Biochemist: The target is a 5'-deoxynucleotidase from Actinomycetes.

Target sequence: MTEELTQVARFLYEAGTLKQSKRTGWWMAGVRDPESVAEHSWRTSLIASIIAKLEGADPARAAFLAVWHDSQETRTGDVNHLAKKYGAGEADPAVVTADQVAGMPEALASTVRELISEYEARESPEAICARDADKLECMLQGIEYKAQGYQHAQRWIDNSRGRLVTKTANELADQLLATDPLDWLRSTLGESN

Starting binder: GKEAIKKIRVEKYGIPEENVDKIFAQGYLFKSRENYIKYLKAMMKEFYPDLTQEEFEEAFRDF

Backbone model:
Amino acid sequence: MTEELTQVARFLYEAGTLKQSKRTGWWMAGVRDPESVAEHSWRTSLIASIIAKLEGADPARAAFLAVWHDSQETRTGDVNHLAKKYGAGEADPAVVTADQVAGMPEALASTVRELISEYEARESPEAICARDADKLECMLQGIEYKAQGYQHAQRWIDNSRGRLVTKTANELADQLLATDPLDWLRSTLGESN
Amino acid sequence: GKEAIKKIRVEKYGIPEENVDKIFAQGYLFKSRENYIKYLKAMMKEFYPDLTQEEFEEAFRDF
């Protein structure tokens, strides 16, 4: 195994720690053991592909941006939107990403640096869709927690809802607010009444 | 102070004590005590908008 592939292997183990890294903003809603960053990132990628397809953007690119968008959190931890507003976790994502990919094959390292740069710039249609997906995933999780009795999840629902940019994400948000989280299961089982 | 804030979160809003302790432990993420206090104030207003001004001021007295 080349030295460059050794650095990739190290990163893959580092990335695996996101499965144990908790989305700390849910502590404020009273959730003791909230979803992991890894779980959030997976559903964000799914949503990004859906939004991008319906917006006429590239769904593969949007999902690629989304799956990598929180990769820095292996080093920075999860820092909620409100804390960032007041200066918490101000490490530059580009600097953290450059450190994480240092020593990897350059074609890969440059690709990852470009993904993070595009996501942070918020200019491409795919980046806009991926950022909406991040917010919409938070809204979805909040609706699910509220249905479990966590009334203070409403604040993250409202915050996320208010920051959506694309027409598709705004229309999806309306449907998510109007749909019971368990409707799909009841319908699938034939228990609609 | 922290104890007054903790009391409000636990007793009035039903937030688990362990969650409050974890939130307080995040202070190291901030560059200054001033920024950390601004964050705590903003969080209280965002999540507990029905706090009275009196309750809010009491919570942050001597911070």
């Amino acid at each position: 195994m080349t030295e460059e592939l050794t650095q990739v292997a190290r990163f893959l183990y580092e990335a695996g720690t996101l499965k144990q890294s908790k989305r700390t903003g849910w502590w404020m809603a009273g959730v003791r053991d909230p979803e992991s960053v890894a779980e959030h990132s997976w559903r964000t990628s799914l949503i990004a592909s859906i939004i991008a397809k319906l917006e006429g953007a590239d769904p593969a690119r949007a999902a690629f941006l989304a799956v990598w968008h929180d990769s820095q959190e292996t080093r920075t931890g999860d820092v909620n939107h409100l804390a960032k507003k007041y200066g918490a976790g101000e490490a530059d994502p580009a600097v953290v990403t450059a450190d994480q990919v240092a020593g990897m094959p350059e074609a890969l390292a440059s690709t990852v640096r470009e993904l993070i740069s595009e996501y942070e710039a918020r200019e491409s249609p795919e980046a806009i869709c991926a950022r909406d997906a991040d917010k919409l995933e938070c809204m979805l999780q909040g609706i699910e927690y509220k249905a479990q009795g966590y009334q203070h999840a409403q604040r993250w629902i409202d915050n996320s809802r208010g920051r959506l940019v694309t027409k598709t994400a705004n229309e999806l948000a309306d449907q998510l607010l109007a749909t019971d989280p368990l409707d799909w299961l009841r319908s699938t089982l034939g228990e609609s009444n | 102070g922290k104890e007054a804030i903790k009391k409000i979160r636990v007793e009035k809003y039903g937030i688990p004590e362990e969650n409050v302790d974890k939130i307080f432990a995040q202070g190291y993420l901030f560059k200054s005590r001033e920024n950390y206090i601004k964050y705590l104030k903003a969080m209280m207003k965002e999540f507990y908008p029905d706090l009275t001004q009196e309750e809010f001021e009491e919570a942050f007295r001597d911070f």

Structural biologist: All structures and effects on binding here are computed estimates, untested by experiment.

Biochemist: Does p.Ile15Glu hurt or help binding?

Structural biologist: Ile15, in a binder loop, rests against the target's Gly30. The edit is predicted to hurt badly, leaving no reliable binding pose. Glycine offers little besides backbone, so a carboxylate there probably sheds water without finding a compensating charge.

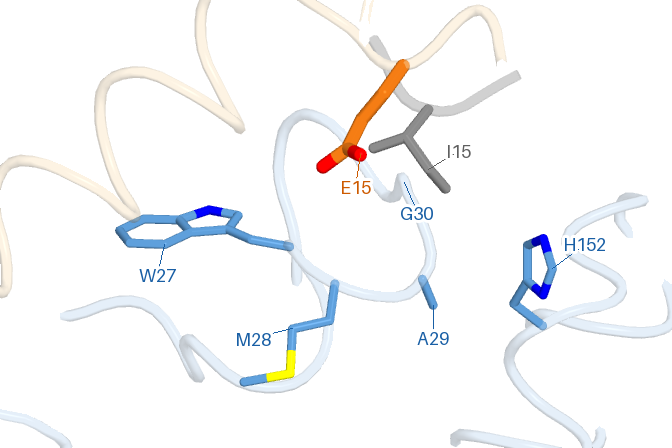
The p.Ile15Glu site near target Trp27, Met28, Ala29, Gly30 and His152, with the old side chain gray, the new one orange and target residues blue. In every panel, a dashed line is a polar contact in that particular model; the text counts only contacts that most of the models share.

Biochemist: What's the verdict on p.Tyr39Gly?

Structural biologist: Tyr39, in the binder's third helix, hydrogen-bonds to target Asn80 and lies against Leu82, Ala83 and Tyr86. Unfavourable, with weaker predicted binding. The model finds no convincing placement, presumably because both the packing ring and its hydroxyl are gone.

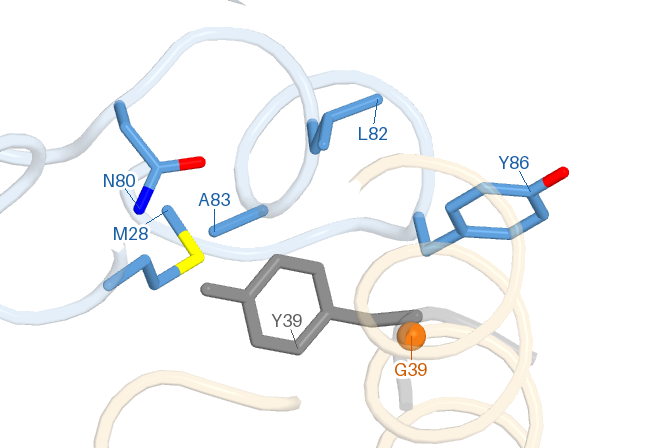
The p.Tyr39Gly site with target Met28, Asn80, Leu82, Ala83 and Tyr86.

Biochemist: Is it true, as my colleague thinks, that the p.Pro16Ala mutant binds more poorly than the current lead?

Structural biologist: The binder's loop residue Pro16 touches target Gly30 and Arg32. Yes, the prediction agrees, and the pose becomes uncertain. Proline's ring may both supply contact surface and hold the loop in shape.

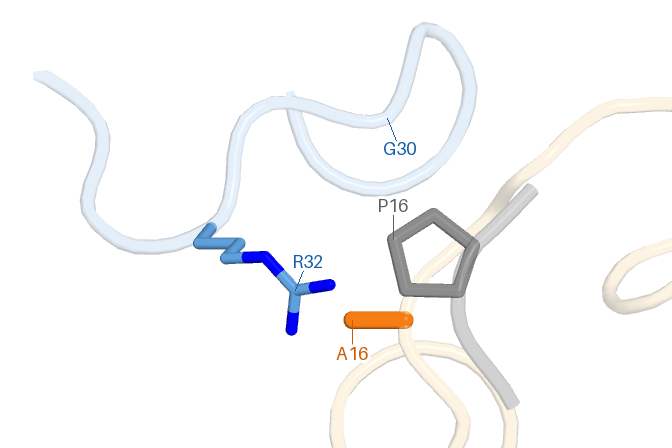
The p.Pro16Ala site with target Gly30 and Arg32.

Biochemist: Does p.Asn19Phe + p.Phe30Met tend to improve or spoil binding?

Structural biologist: Asn19, in the binder's second helix, packs against target Trp27 and hydrogen-bonds to the backbone of Trp27, Gly30 and Val31. The binder's loop residue Phe30 contacts target Ala83, Tyr86 and Ala88. The pair spoils predicted binding severely, with no dependable pose. Losing either the amide or the aromatic ring could be responsible; this mutant cannot separate them.

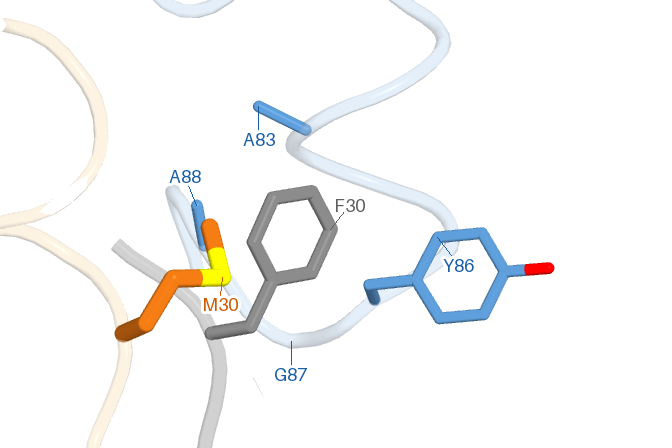
The p.Phe30Met site with target Ala83, Tyr86, Gly87 and Ala88.

Biochemist: Suppose p.Tyr39Val + p.Met43Phe were present. Would this be a poorer binder?

Structural biologist: Binder Tyr39 reaches target Asn80 and its neighbours, while Met43, a helical turn later, touches target Met28 and Leu82. Yes, a far poorer one in the prediction, without a credible pose. Valine may be too short or phenylalanine too rigid, but neither can be singled out.

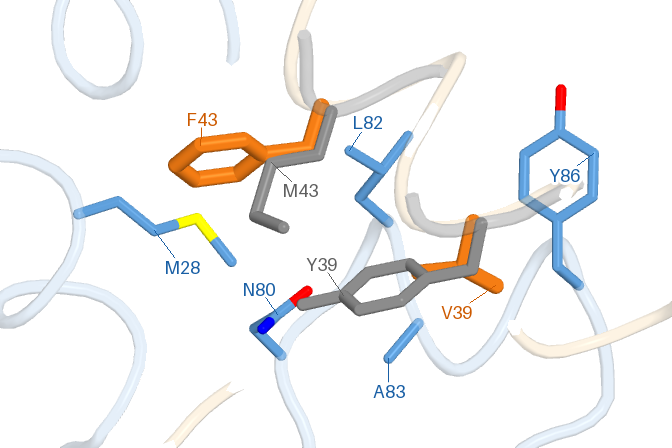
The p.Tyr39Val + p.Met43Phe mutant laid onto the earlier design's pose, with target Met28, Asn80, Leu82, Ala83 and Tyr86.

Biochemist: Does p.Gly27Ala + p.Tyr28Pro hurt or help?

Structural biologist: Both sit in the binder's second helix, without steady target contact. The pair is predicted to help and becomes the current lead. Neither new residue makes steady contact either. Elsewhere, binder Phe47 gains a backbone hydrogen bond to target His152, while binder Gln26 loses its hydrogen bond to target Thr24 and binder Lys31 its packing and salt bridge with target Glu90. Those shifts don't clearly explain the gain. Both edits restrict backbone freedom, which might favour the bound shape.

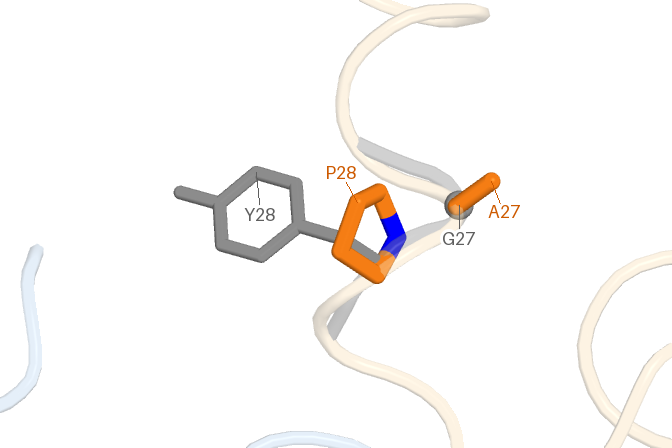
The p.Gly27Ala + p.Tyr28Pro sites, with no target residue close enough to draw.

Biochemist: What's the verdict on p.Leu29Gln?

Structural biologist: Leu29, in the same binder helix, makes a backbone-to-backbone hydrogen bond with target Gly89. Neutral: predicted binding is about unchanged, so the edit isn't kept. Glutamine retains that bond, which needs no particular side chain.

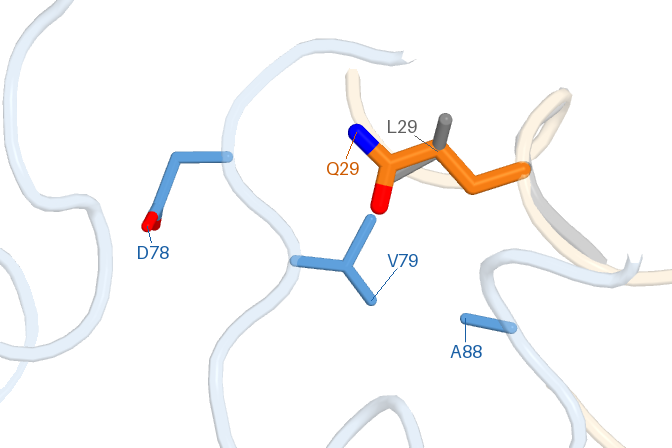
The p.Leu29Gln site with target Asp78, Val79 and Ala88.

Biochemist: Is my colleague right that p.Ala42Leu binds more poorly than the current lead?

Structural biologist: Ala42, in the binder's third helix, nestles against target Leu82 and Tyr86. Yes, binding is predicted to weaken. Leucine touches the same pair, and contacts even appear elsewhere: binder Gln26, Asn35 and Met43 with target Thr24, Tyr86 and Trp156, respectively. The contacts don't explain the loss, though extra bulk may disturb how the helix sits.

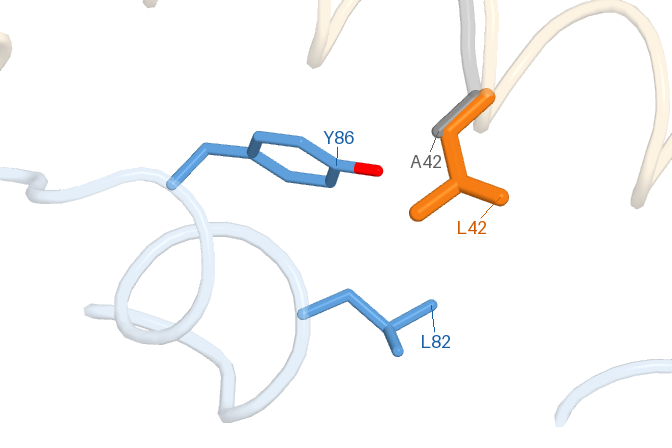
The p.Ala42Leu site with target Leu82 and Tyr86.

Biochemist: Does p.Phe56Tyr improve or spoil binding?

Structural biologist: Phe56, in the binder's fourth helix, has no lasting target contact. The edit seems to do neither in the model and is dropped. Tyrosine also stays clear, so its hydroxyl apparently adds nothing to the interface.

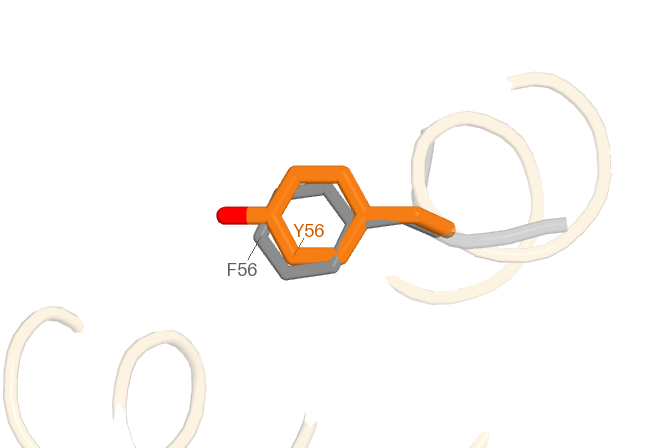
The p.Phe56Tyr site, with no target residue close enough to draw.

Biochemist: With p.Tyr39Val + p.Ala42Ile, would it be a poorer binder?

Structural biologist: Both binder residues touch target Leu82 and Tyr86, and Tyr39 also contacts Met28, Ala83 and Asn80. Yes, a much poorer one is predicted, with no trustworthy pose. Each position has already fared worse when changed alone, so both edits may contribute. Beta-branched residues also tend to suit helices less well.

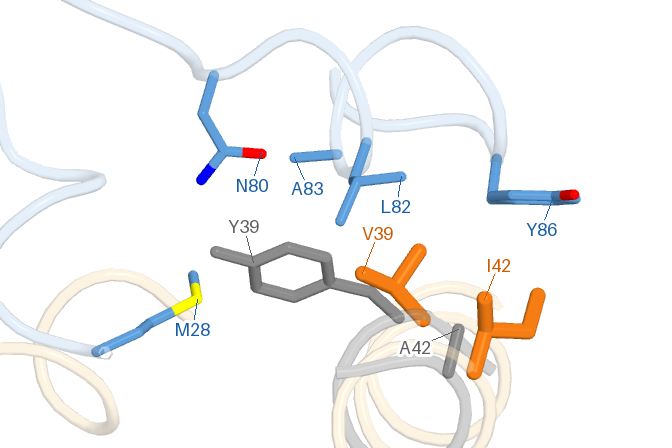
The p.Tyr39Val + p.Ala42Ile sites with target Met28, Asn80, Leu82, Ala83 and Tyr86.

Biochemist: Does p.Phe30Tyr hurt or help?

Structural biologist: The binder's Phe30 lies against target Ala83, Tyr86 and Ala88. The edit hurts predicted binding greatly. Of those, tyrosine keeps only Ala88. Binder Gln26 regains its bond to target Thr24, but binder Phe47 loses its bond to target His152. The hydroxyl probably fits poorly in this snug, largely nonpolar patch and displaces the ring.

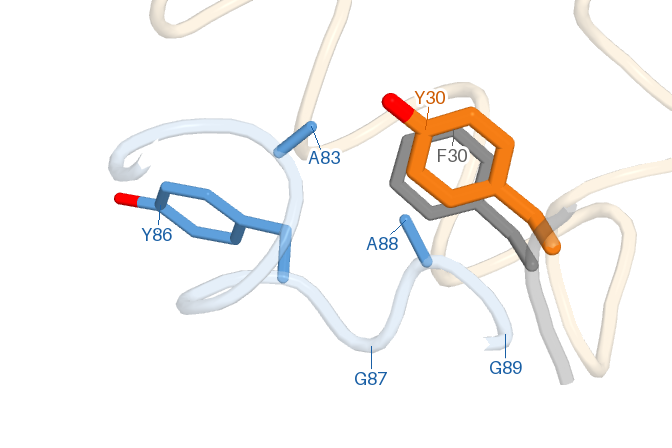
The p.Phe30Tyr site with target Ala83, Tyr86, Gly87, Ala88 and Gly89.

Biochemist: And the verdict on p.Arg9Met?

Structural biologist: Arg9, in the binder's first helix, makes no consistent target contact. Favourable: predicted binding improves, and this mutant becomes the current lead. Met9 packs against target Met28, as binder Tyr48 now does, and binder Gln26 bonds to target Thr24 again. Binder Tyr39 leaves target Met28, and binder Phe47 lets go of target His152 and Arg155. A flexible, nonpolar side chain probably covers the target's methionine better than charged arginine can.

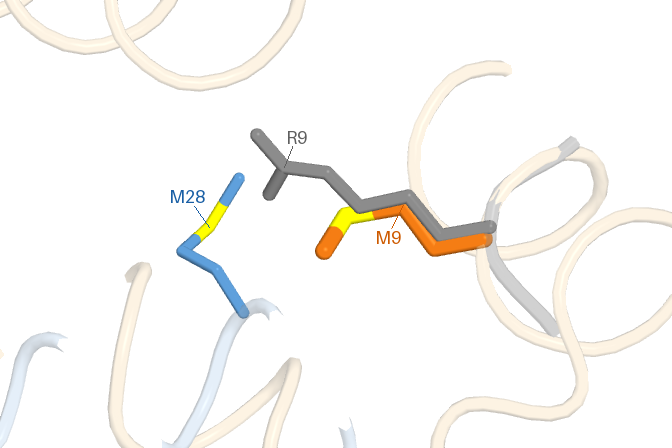
The p.Arg9Met site with target Met28.

Biochemist: My colleague thinks p.Ala4Glu binds more poorly than the current lead. Is that true?

Structural biologist: Ala4, in the binder's first helix, has no steady partner on the target. No, computed binding is comparable, and the current lead stays. Glutamate finds no partner either, which probably makes its charge harmless.

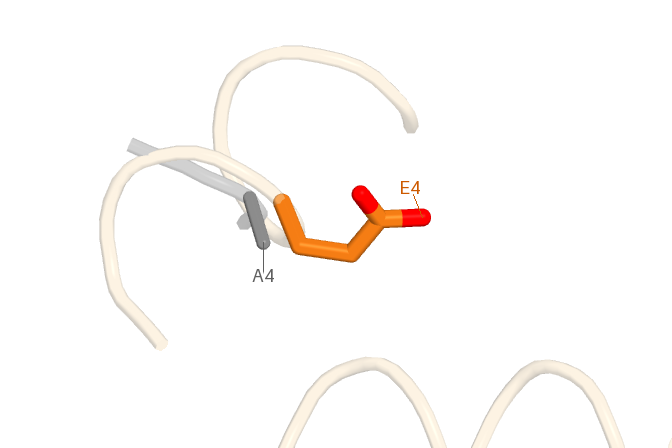
The p.Ala4Glu site, with no target residue close enough to draw.

Biochemist: Does p.Ala42Gly tend to improve or spoil binding?

Structural biologist: Binder Ala42 sits against target Leu82 and Tyr86. The edit tends to spoil predicted binding. Glycine only grazes them; binder Gln26 loses its bond to target Thr24, though binder Tyr48 picks up target His152. With leucine also worse, a methyl group looks like the best fit tried, and glycine may loosen the helix too.

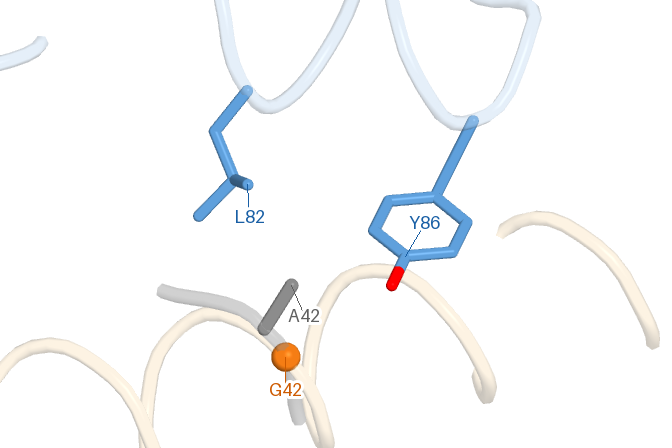
The p.Ala42Gly site with target Leu82 and Tyr86.

Biochemist: Suppose p.Pro16Thr were present. Would binding be poorer?

Structural biologist: Binder Pro16 still meets target Gly30 and Arg32. Yes, far poorer by prediction, and no reliable pose emerges. Threonine, like alanine, lacks the backbone-locking ring, which again suggests that loop geometry matters.

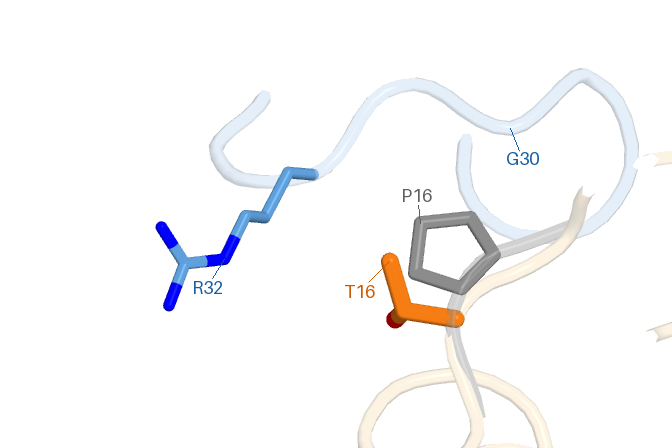
The p.Pro16Thr site with target Gly30 and Arg32.

Biochemist: Does p.Leu29Gln hurt or help in the current lead, which now carries Met9?

Structural biologist: Here binder Leu29 just brushes target Gly87, Ala88 and Gly89. The edit is predicted to help and is carried forward. Glutamine only skims Ala88 and Gly89, while binder Met43 gains contact with target Asn80. These contacts hardly explain the gain. Since the same edit was neutral earlier, its benefit may depend on the surrounding sequence.

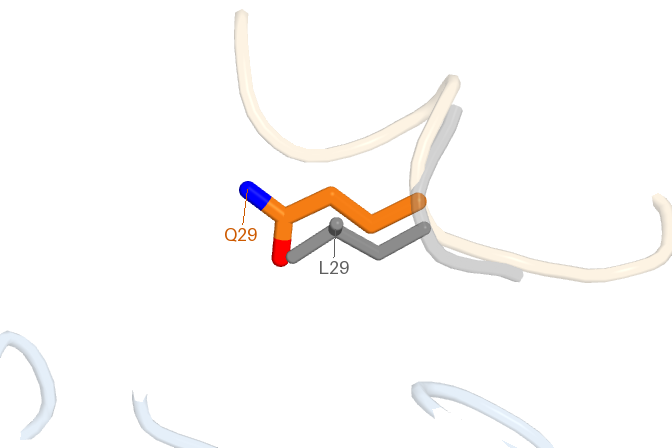
The p.Leu29Gln site, with no target residue close enough to draw.

Biochemist: What's the verdict on p.Asn19Phe alone?

Structural biologist: Binder Asn19 packs against target Trp27 and hydrogen-bonds to the backbone of Trp27 and Val31. Strongly unfavourable, with much weaker predicted binding and no convincing pose. Phenylalanine cannot make those bonds and may crowd the site. This edit could suffice to explain the earlier loss alongside p.Phe30Met, whose own effect remains unknown.

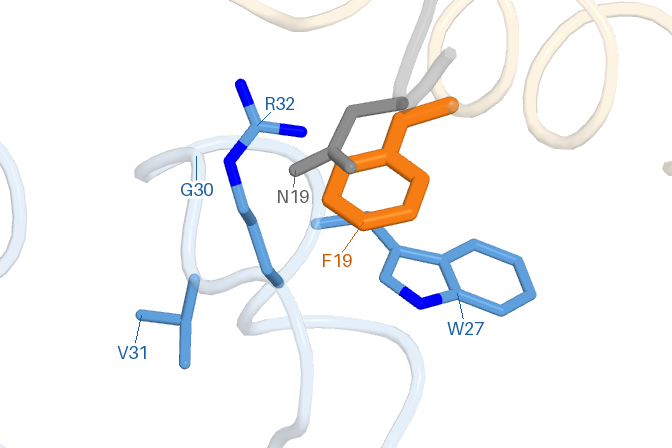
The p.Asn19Phe site with target Trp27, Gly30, Val31 and Arg32.

Biochemist: Which design is best overall?

Structural biologist: The one carrying p.Arg9Met + p.Gly27Ala + p.Tyr28Pro + p.Leu29Gln. It is predicted to bind far better than the start, with a confidently modelled interface.

Final binder: GKEAIKKIMVEKYGIPEENVDKIFAQAPQFKSRENYIKYLKAMMKEFYPDLTQEEFEEAFRDF

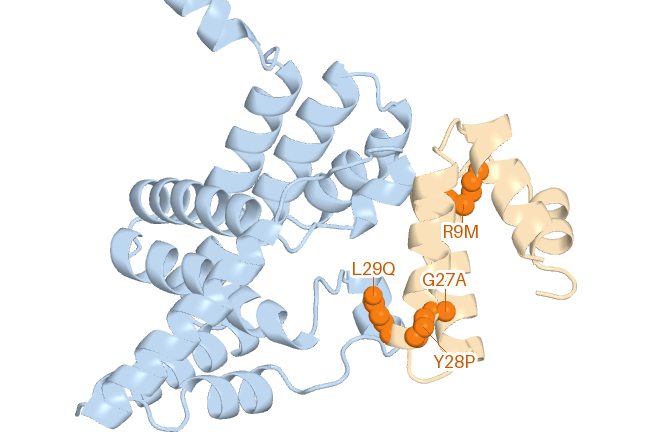
The whole final complex, with the target pale blue, the binder pale orange and side chains that differ from the start as orange spheres.

Biochemist: So what does this target want from a binder?

Structural biologist: Along the target's stretch from Trp27 to Arg32, the predictions favor nonpolar Ile15, rigid Pro16 and an Asn19 amide that bonds to the target's backbone. Target Met28 suits nonpolar cover from binder Met9, with Ile23, Met43, Phe47 and Tyr48 also touching it. Around target Asn80 to Ala88, they favor binder Phe30 without a hydroxyl, Tyr39 for packing and hydrogen bonding, and small Ala42. The final model also pairs binder Glu18 with target Arg32, and binder Glu46 with target Arg155 and Trp156, though neither glutamate is varied.

On the binder, the predictions argue against a negative charge at 15, replacing proline at 16, a bulky ring at 19, tyrosine at 30, a small side chain at 39, and growing or shrinking 42. They favor preserving those anchors and seeking gains at positions that make little contact to begin with.